# Mutating a minibinder against pyridoxamine 5-phosphate oxidase

A tryptophan on a loop marks one end of this binding site on pyridoxamine 5-phosphate oxidase from Actinomycetota. An isoleucine lies near it, and a lysine and several arginines lie farther along. A 65-residue minibinder covers this surface with two helices and the loop between them.

Target sequence: MVAHWQEFAAEAPDLCERGRRRLESTGLCLMGTLRRDGSPRISPVEPLIIEGDLYLGMIWQSLKARDLERDPRCVVHSTVSDKSGQEGDFKLYGRAAPVADKDERRRYCRALESLTGWAPDGDQWHLFRLDIDQAAWFEVVPPDGHHVEVWRPGTEPEARERP

Starting binder: MDRREYILGYVRRNLADVEEDPEDEEARLEELEAMLRMIESVGAAEDPLYGYIASKYPEVVRRMQ

Here is the predicted structure of the unmutated complex.
């Protein structure tokens, strides 16, 4: 079972909002993909949330895009800037679906151009939409607590805090 | 951030993957060409990053002819 960002937001609104803030605060995430031999690749990518979907644009024929065309399984992780854990770690597991629909690609380009001043031209660029099968949040809550929340499509999110 | 600065940073960040994986140069040429064309699209071909890519991967420039 896969979910779009919109279903994630509806089923786990608090987790989704925390994740959105972490992704949008830098405009960057780290993405795990699978090389031809099954070994991991980690690459920085720019996630963009538009009308209920999370998009990942990639340079034409980039190694990460070729990984996903061969095996769509992936993970997205928020950036990590210090050892405290207080900024929160956000993860999405799922599959990157290639976006071929011209209207969908055009909407992405308009949103990207509004944000950055630039959009790709022509057809030689990759666009993926993330189909989500699990989301997770971890945060250190001082002085010695933490908050963990996990969600899977079609279920209630599960949360745990340590007082 | 203006579009030149955005594209130069984006290409620099993505170039790291290409340079760390020394596999088949032919397989990388399409991505490198796309990088040079992205830099051209924002009018930044005079930036040292463009020259760096073109000089290190001269086969890419020949493909763009």

All structures here are computed, and so is every effect on binding; nothing is measured. Each variant is built on and compared with the template, meaning the best design so far.

At the start, the binder's first helix supplies Tyr6, Ile7, Tyr10, Arg13, Asn14 and Asp17, reaching from the target's Trp118 to its Lys64. The second helix covers the target's Ile59, Gln61 and Ser62 and also meets Trp118.

## Aspartate 21 to phenylalanine, serine 41 to threonine

Does this variant bind less well than the template?

Prediction: Yes, much less well.

In the binder's loop, Asp21 forms a salt bridge with the target's Arg41 and rests against Leu63. Phenylalanine only grazes them, and the binder's Asp17 also loses its polar bonds. On the second helix, Thr41 keeps serine's hydrogen bond to the target's Trp118, so the lost charge pairing is the likelier cause.

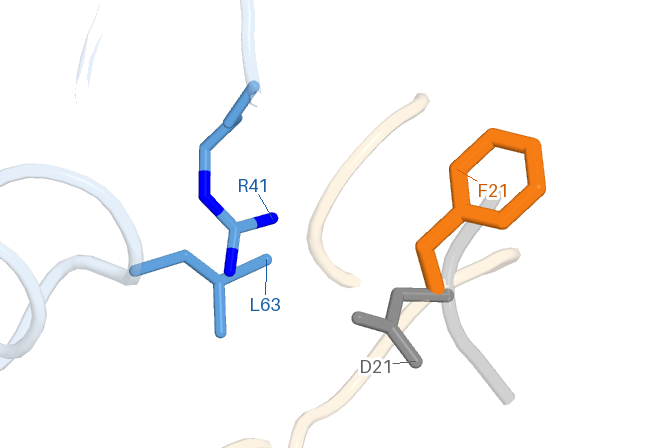
Aspartate 21 to phenylalanine near the target's Arg41 and Leu63, with the old side chain gray, the new one orange and target residues blue. Throughout, dashed lines are the polar contacts of just the one model drawn; the description keeps to bonds found in a majority of the models.

## Glutamate 31 to aspartate, methionine 38 to phenylalanine

What happens to binding in this variant?

Prediction: It likely falls sharply.

Both second-helix positions keep their target partners: Gln61 and Ser62 for residue 31, Ile59 and Trp118 for residue 38. However, the binder's Tyr6 loses its hydrogen bond to the target's Glu46 and its packing on Thr116 and Trp118. A rigid ring replacing flexible methionine may disturb that corner.

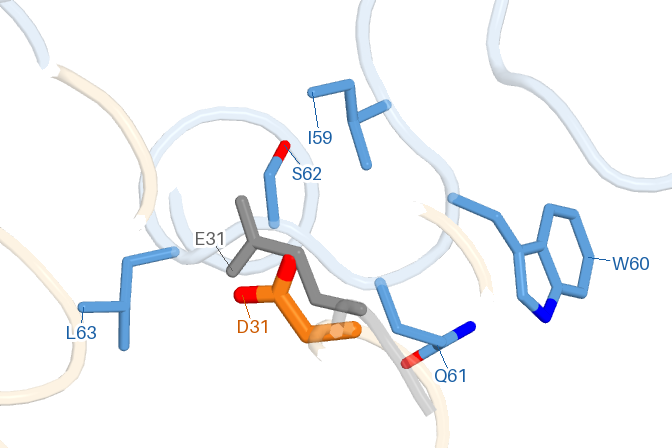
Glutamate 31 to aspartate beside the target's Gln61 and Ser62.

## Aspartate 17 to isoleucine, glutamate 31 to isoleucine

Which way do these mutations shift affinity?

Prediction: Steeply downward.

The binder's Asp17 hydrogen-bonds to the target's Ser43 and pairs with Lys64. Isoleucine can do neither and simply leans on Ser43 and Pro44. Ile31 keeps glutamate's packing and adds the target's Leu63, but hydrocarbon contact seems a poor trade for the polar bonds.

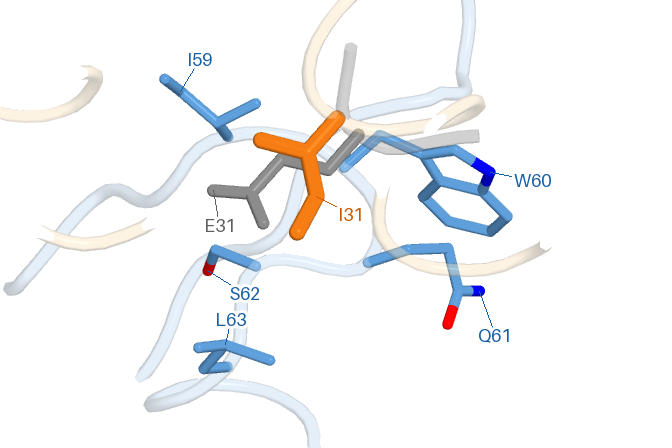
Glutamate 31 to isoleucine beside the target's Gln61, Ser62 and Leu63.

## Isoleucine 7 to phenylalanine, tyrosine 10 to phenylalanine

What verdict does this pair earn for binding?

Prediction: Strongly unfavourable.

Phe7 touches the target's Trp118, as isoleucine does. Phe10 still lies against the target's Glu46 and Ile59 but lacks the hydroxyl that bonds to the Gly57 backbone. That bond may matter, although the extra bulk at position 7 could share the blame.

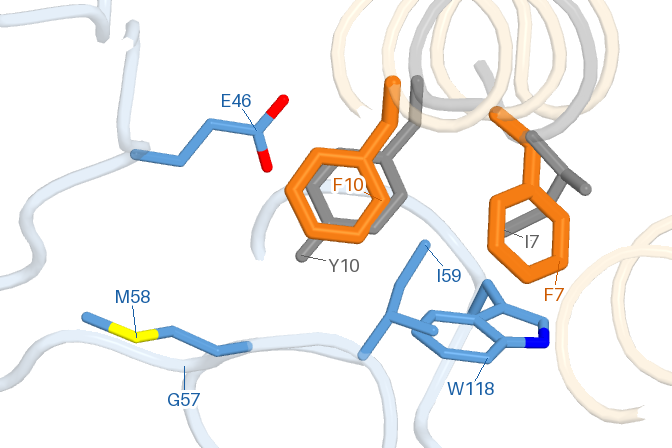
Tyrosine 10 and isoleucine 7, each changed to phenylalanine, near the target's Glu46, Gly57, Ile59 and Trp118.

## Isoleucine 7 to methionine, glutamate 31 to asparagine

Is this variant a tighter or a looser binder than the template?

Prediction: Neither; affinity is about the same.

Met7 preserves the contact with the target's Trp118. Asn31 stays against the target's Gln61 and Ser62 and adds a hydrogen bond to the Trp60 backbone, suggesting that position 31 can manage without a charge. The starting design remains the template.

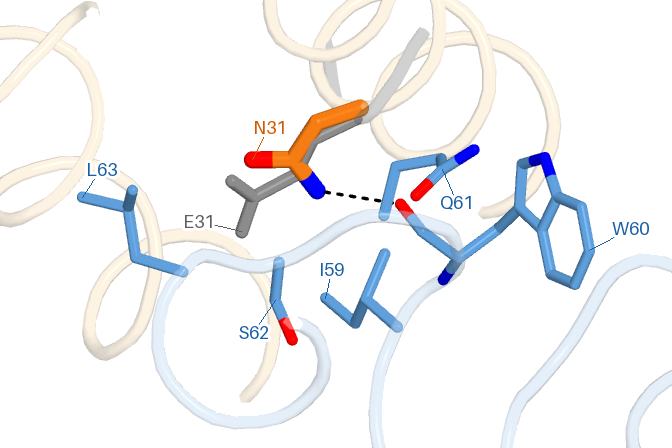
Glutamate 31 to asparagine beside the target's Trp60, Gln61 and Ser62.

## Glutamate 20 to arginine, valine 42 to tyrosine

Does binding weaken in this variant?

Prediction: Yes, considerably.

Glu20, ending the first helix, only brushes the target's Arg35, and arginine finds no lasting partner. Tyr42 takes over valine's contact with the target's Trp118, while the binder's Asp17 loses its polar bonds. Either positive charge near target arginines or added bulk could be unsettling the fit.

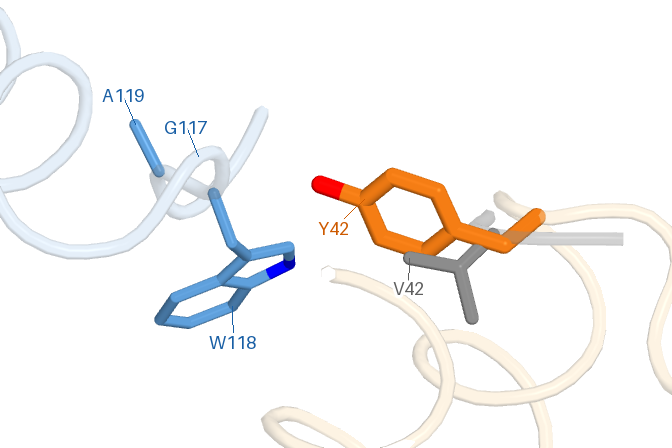
Valine 42 to tyrosine beside the target's Trp118.

## Tyrosine 10 to leucine, valine 42 to tryptophan

How does binding respond to these mutations?

Prediction: It likely drops a long way.

Leu10 loses tyrosine's backbone hydrogen bond and hardly reaches the target's Glu46 and Ile59. Trp42 meets the target's Trp118, as valine already does. The binder's Asp17 and Met35 lose contacts too, suggesting a wider shift across the interface.

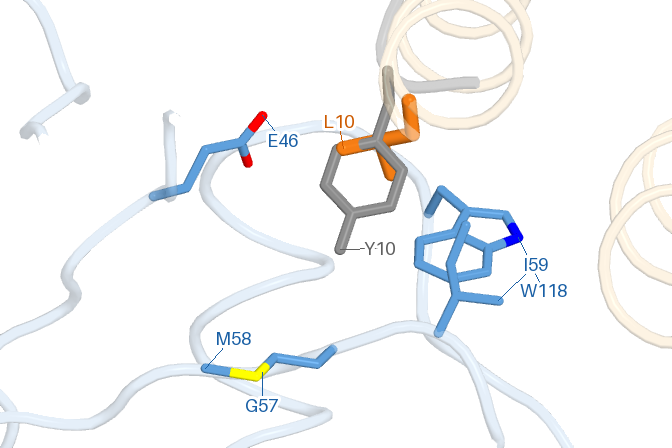
Tyrosine 10 to leucine near the target's Glu46, Gly57 and Ile59.

## Aspartate 21 to glutamate, methionine 38 to leucine

In which direction does this pair move affinity?

Prediction: Upward; affinity likely rises.

Glu21 keeps the salt bridge to the target's Arg41 and the contact with Leu63, while Leu38 keeps methionine's packing on Ile59 and Trp118. The gains appear elsewhere: the binder's Tyr10 and Glu31 bond to the target backbone at Ile59 and Leu63, and Glu30 pairs with Arg66. The binder's Ser41 gives up its bond to the target's Trp118.

These conservative mutations may seat the helices better, though neither can be credited alone. Both enter the template.

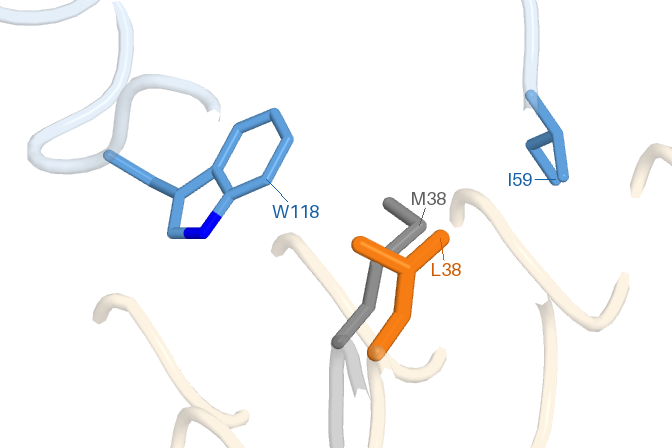
Methionine 38 to leucine beside the target's Ile59 and Trp118.

## Arginine 3 to lysine, glutamate 20 to threonine

How should this pair be judged for binding?

Prediction: Unfavourable; binding goes down.

Near the binder's N-terminus, Lys3 lies against the target's Trp118 just as arginine does. In the new template Glu20 forms a salt bridge with the target's Arg35, which short, neutral threonine cannot keep. The binder's Glu21 picks up that arginine, apparently without making up the loss.

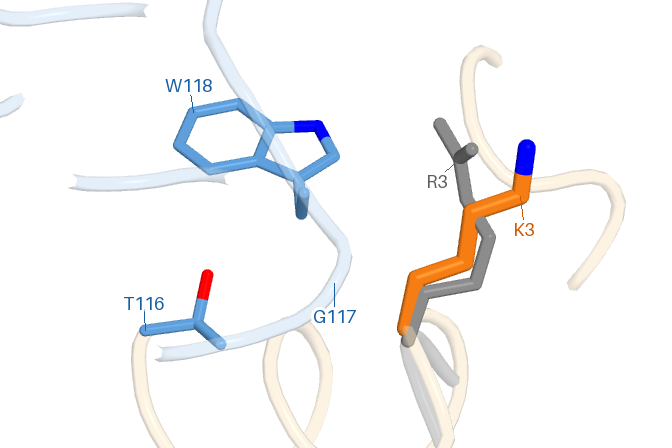
Arginine 3 to lysine beside the target's Trp118.

## Glutamate 30 to aspartate, alanine 34 to serine

Does this variant hold the target more tightly or more loosely?

Prediction: More tightly.

On the second helix, Asp30 retains the salt bridge to the target's Arg66 and adds packing on Gln61. Ser34 keeps alanine's contact with the target's Trp60 and also hydrogen-bonds to its backbone. Short polar side chains seem to suit this close approach to the target loop. Both mutations join the template.

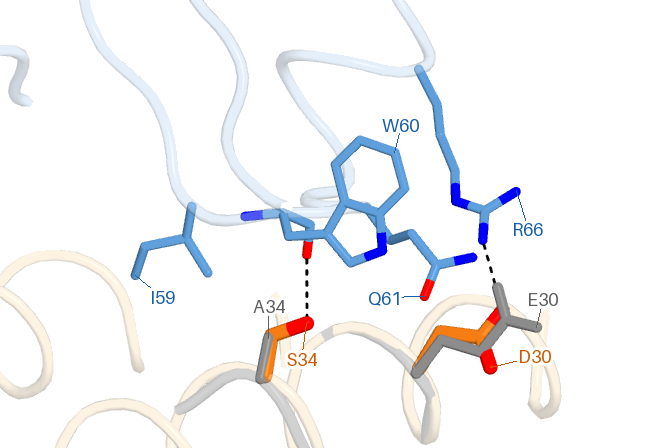
Glutamate 30 to aspartate and alanine 34 to serine beside the target's Trp60, Gln61 and Arg66.

## Arginine 13 to glutamate, leucine 38 to phenylalanine

Is this variant a weaker binder than the template?

Prediction: Yes, far weaker.

The template's Arg13 rests on the target's Leu28 and pairs with Glu46. Glutamate loses both, touching Pro44 instead, and brings negative charge toward an acidic residue. Phe38 keeps leucine's partners, yet this ring again accompanies a large drop, so both mutations are suspect.

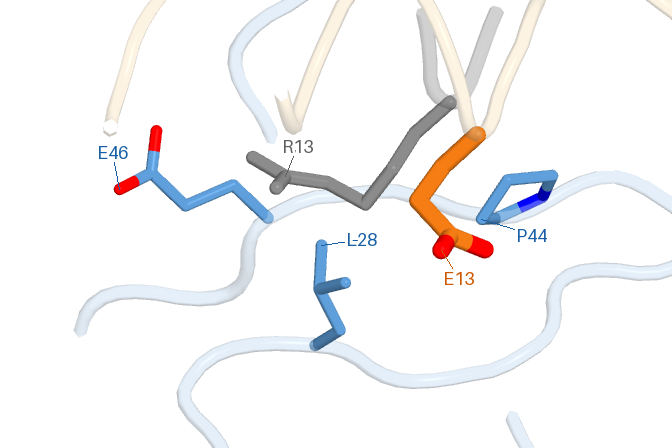
Arginine 13 to glutamate near the target's Leu28, Pro44 and Glu46.

## Aspartate 17 to glutamine, alanine 27 to phenylalanine

What becomes of binding here?

Prediction: It likely declines steeply.

Gln17 hydrogen-bonds to the target's Ser43 and the Ile42 backbone but forfeits the Lys64 salt bridge. On the second helix, Phe27 touches the target's Arg66, as alanine does. Together with the earlier isoleucine variant, this suggests that position 17 needs its charge.

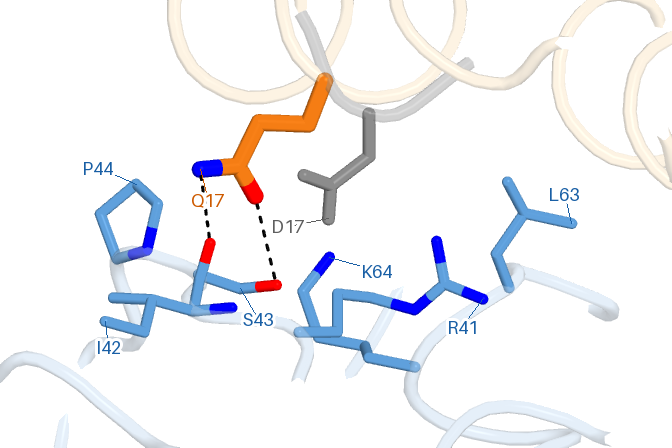
Aspartate 17 to glutamine near the target's Ile42, Ser43 and Lys64.

## Arginine 3 to leucine, isoleucine 7 to valine

Where do these mutations take affinity?

Prediction: Downward.

Both positions touch the target's Trp118 before and after, so the contacts leave the drop unexplained. Smaller side chains may cover the indole ring less fully.

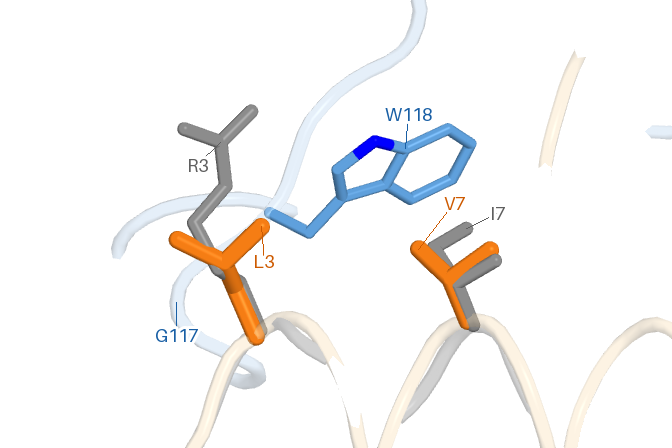
Arginine 3 to leucine and isoleucine 7 to valine beside the target's Trp118.

## Aspartate 30 to glutamate, glutamate 31 to lysine

What is the verdict on binding for this variant?

Prediction: Highly unfavourable.

Glu30 hydrogen-bonds to the target's Trp60 and Gln61 but loses aspartate's bridge to Arg66. Lys31 stays against the target's Ser62 and loses the bond to the Leu63 backbone. An earlier template pairs Glu30 with that arginine, so the new positive charge beside a basic patch is the likelier problem.

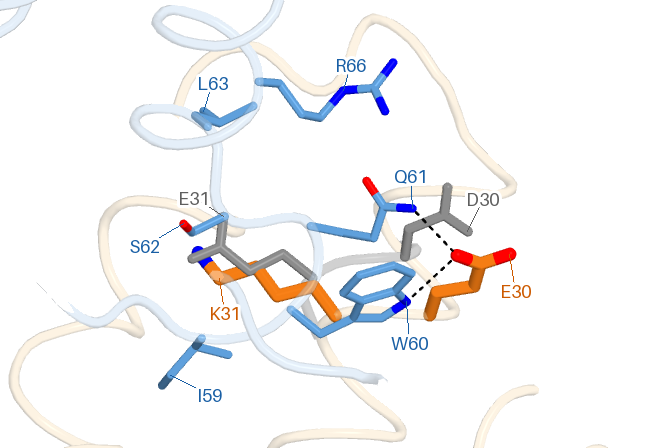
Glutamate 31 to lysine and aspartate 30 to glutamate near the target's Gln61, Leu63 and Arg66.

## Tyrosine 6 to methionine, arginine 13 to tyrosine

Is binding tighter or looser with this pair?

Prediction: Much looser.

Met6 keeps the packing on the target's Thr116 and Trp118 but lacks tyrosine's hydrogen bond to Glu46. Tyr13 covers the target's Leu28 and Pro44 without arginine's salt bridge to that same glutamate. Stripping Glu46 of these polar partners probably costs more than packing can repay.

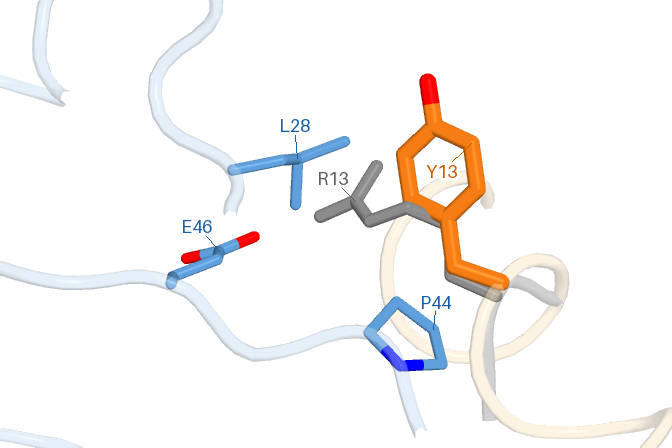
Arginine 13 to tyrosine near the target's Leu28, Pro44 and Glu46.

## Tyrosine 6 to valine, alanine 27 to glutamine

Does this variant bind less well than the template?

Prediction: Yes, less well.

Val6 still touches the target's Thr116 and Trp118 but loses Glu46, while Gln27 keeps alanine's contact with Arg66. As with methionine, the missing tyrosine hydroxyl is a plausible cause.

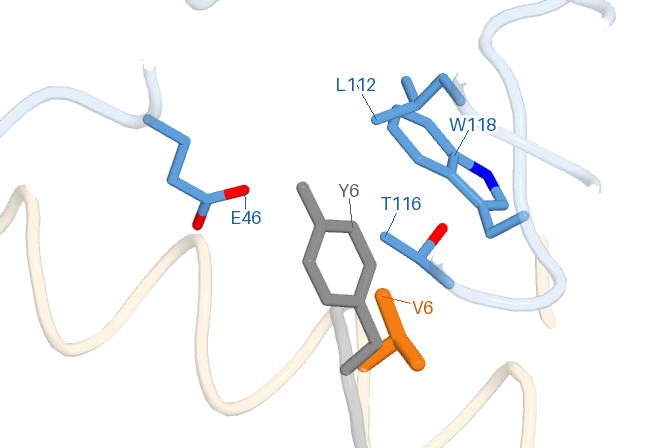
Tyrosine 6 to valine near the target's Glu46, Thr116 and Trp118.

## Valine 18 to methionine, aspartate 30 to valine

What do these mutations do to binding?

Prediction: It likely falls substantially.

On the first helix, residue 18 only skims the target's Leu63 in either form. Val30 remains against the target's Gln61 but cannot pair with Arg66, and the binder's Glu31 loses its backbone bond. Removing the acid probably loosens this end of the interface.

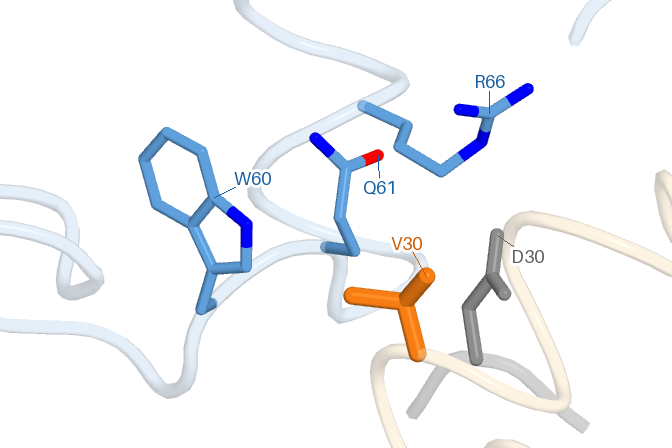
Aspartate 30 to valine beside the target's Gln61 and Arg66.

## Tyrosine 10 to arginine, alanine 27 to proline

Which way does affinity move in this variant?

Prediction: Sharply downward.

The template's Tyr10 packs on the target's Ile59 and Trp118 and bonds to the Ile59 backbone. Arginine abandons all this to lie against Glu46, which loses its bridge to the binder's Arg13. Pro27 drops alanine's contact with the target's Arg66 and may also distort the second helix.

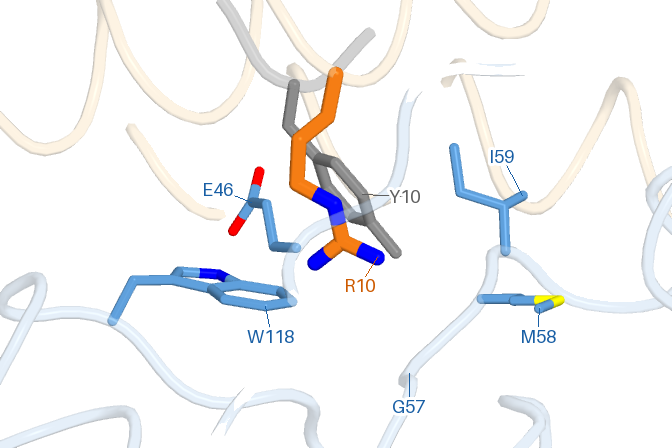
Tyrosine 10 to arginine near the target's Glu46, Ile59 and Trp118.

## What this target wants from a binder

The best design carries aspartate 21 to glutamate, glutamate 30 to aspartate, alanine 34 to serine and methionine 38 to leucine. It is predicted to bind far better than the start, with a confidently modelled interface.

Final binder: MDRREYILGYVRRNLADVEEEPEDEEARLDELESMLRLIESVGAAEDPLYGYIASKYPEVVRRMQ

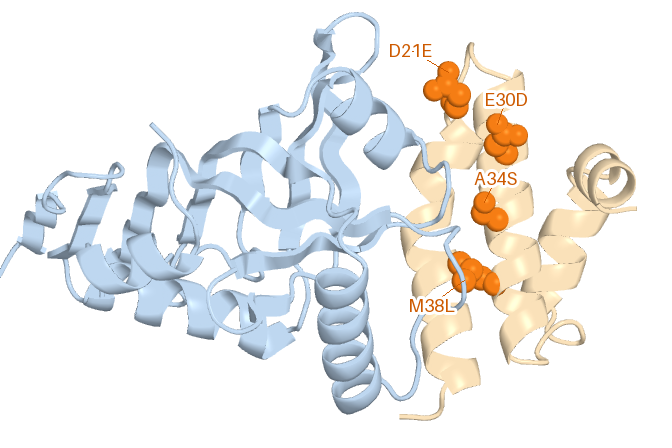
The final complex, with the target pale blue, the binder pale orange and the side chains that differ from the start as orange spheres.

Because mutations come in pairs, preferences at single positions are inferences. Around the target's Ile59 and Trp118, the predictions favor a binder with tyrosine at 10, combining packing with a backbone hydrogen bond, and medium-sized nonpolar side chains such as Ile7 and Leu38. The target's Glu46 appears best served by the binder's Tyr6 and Arg13.

Across the target's basic patch, the predictions favor acids on the binder: Asp17 for Lys64, Asp30 for Arg66, and glutamates at 20 and 21 near Arg35 and Arg41, although the final model shows Glu21 only packing on Leu63. Binder positions 31 and 34 suit polar side chains that reach the target's backbone, such as glutamate and serine.

The predictions argue against aromatic rings at binder positions 7, 38 and 42, positive charge at 20 or 31, and trading a salt bridge or tyrosine hydrogen bond for packing alone.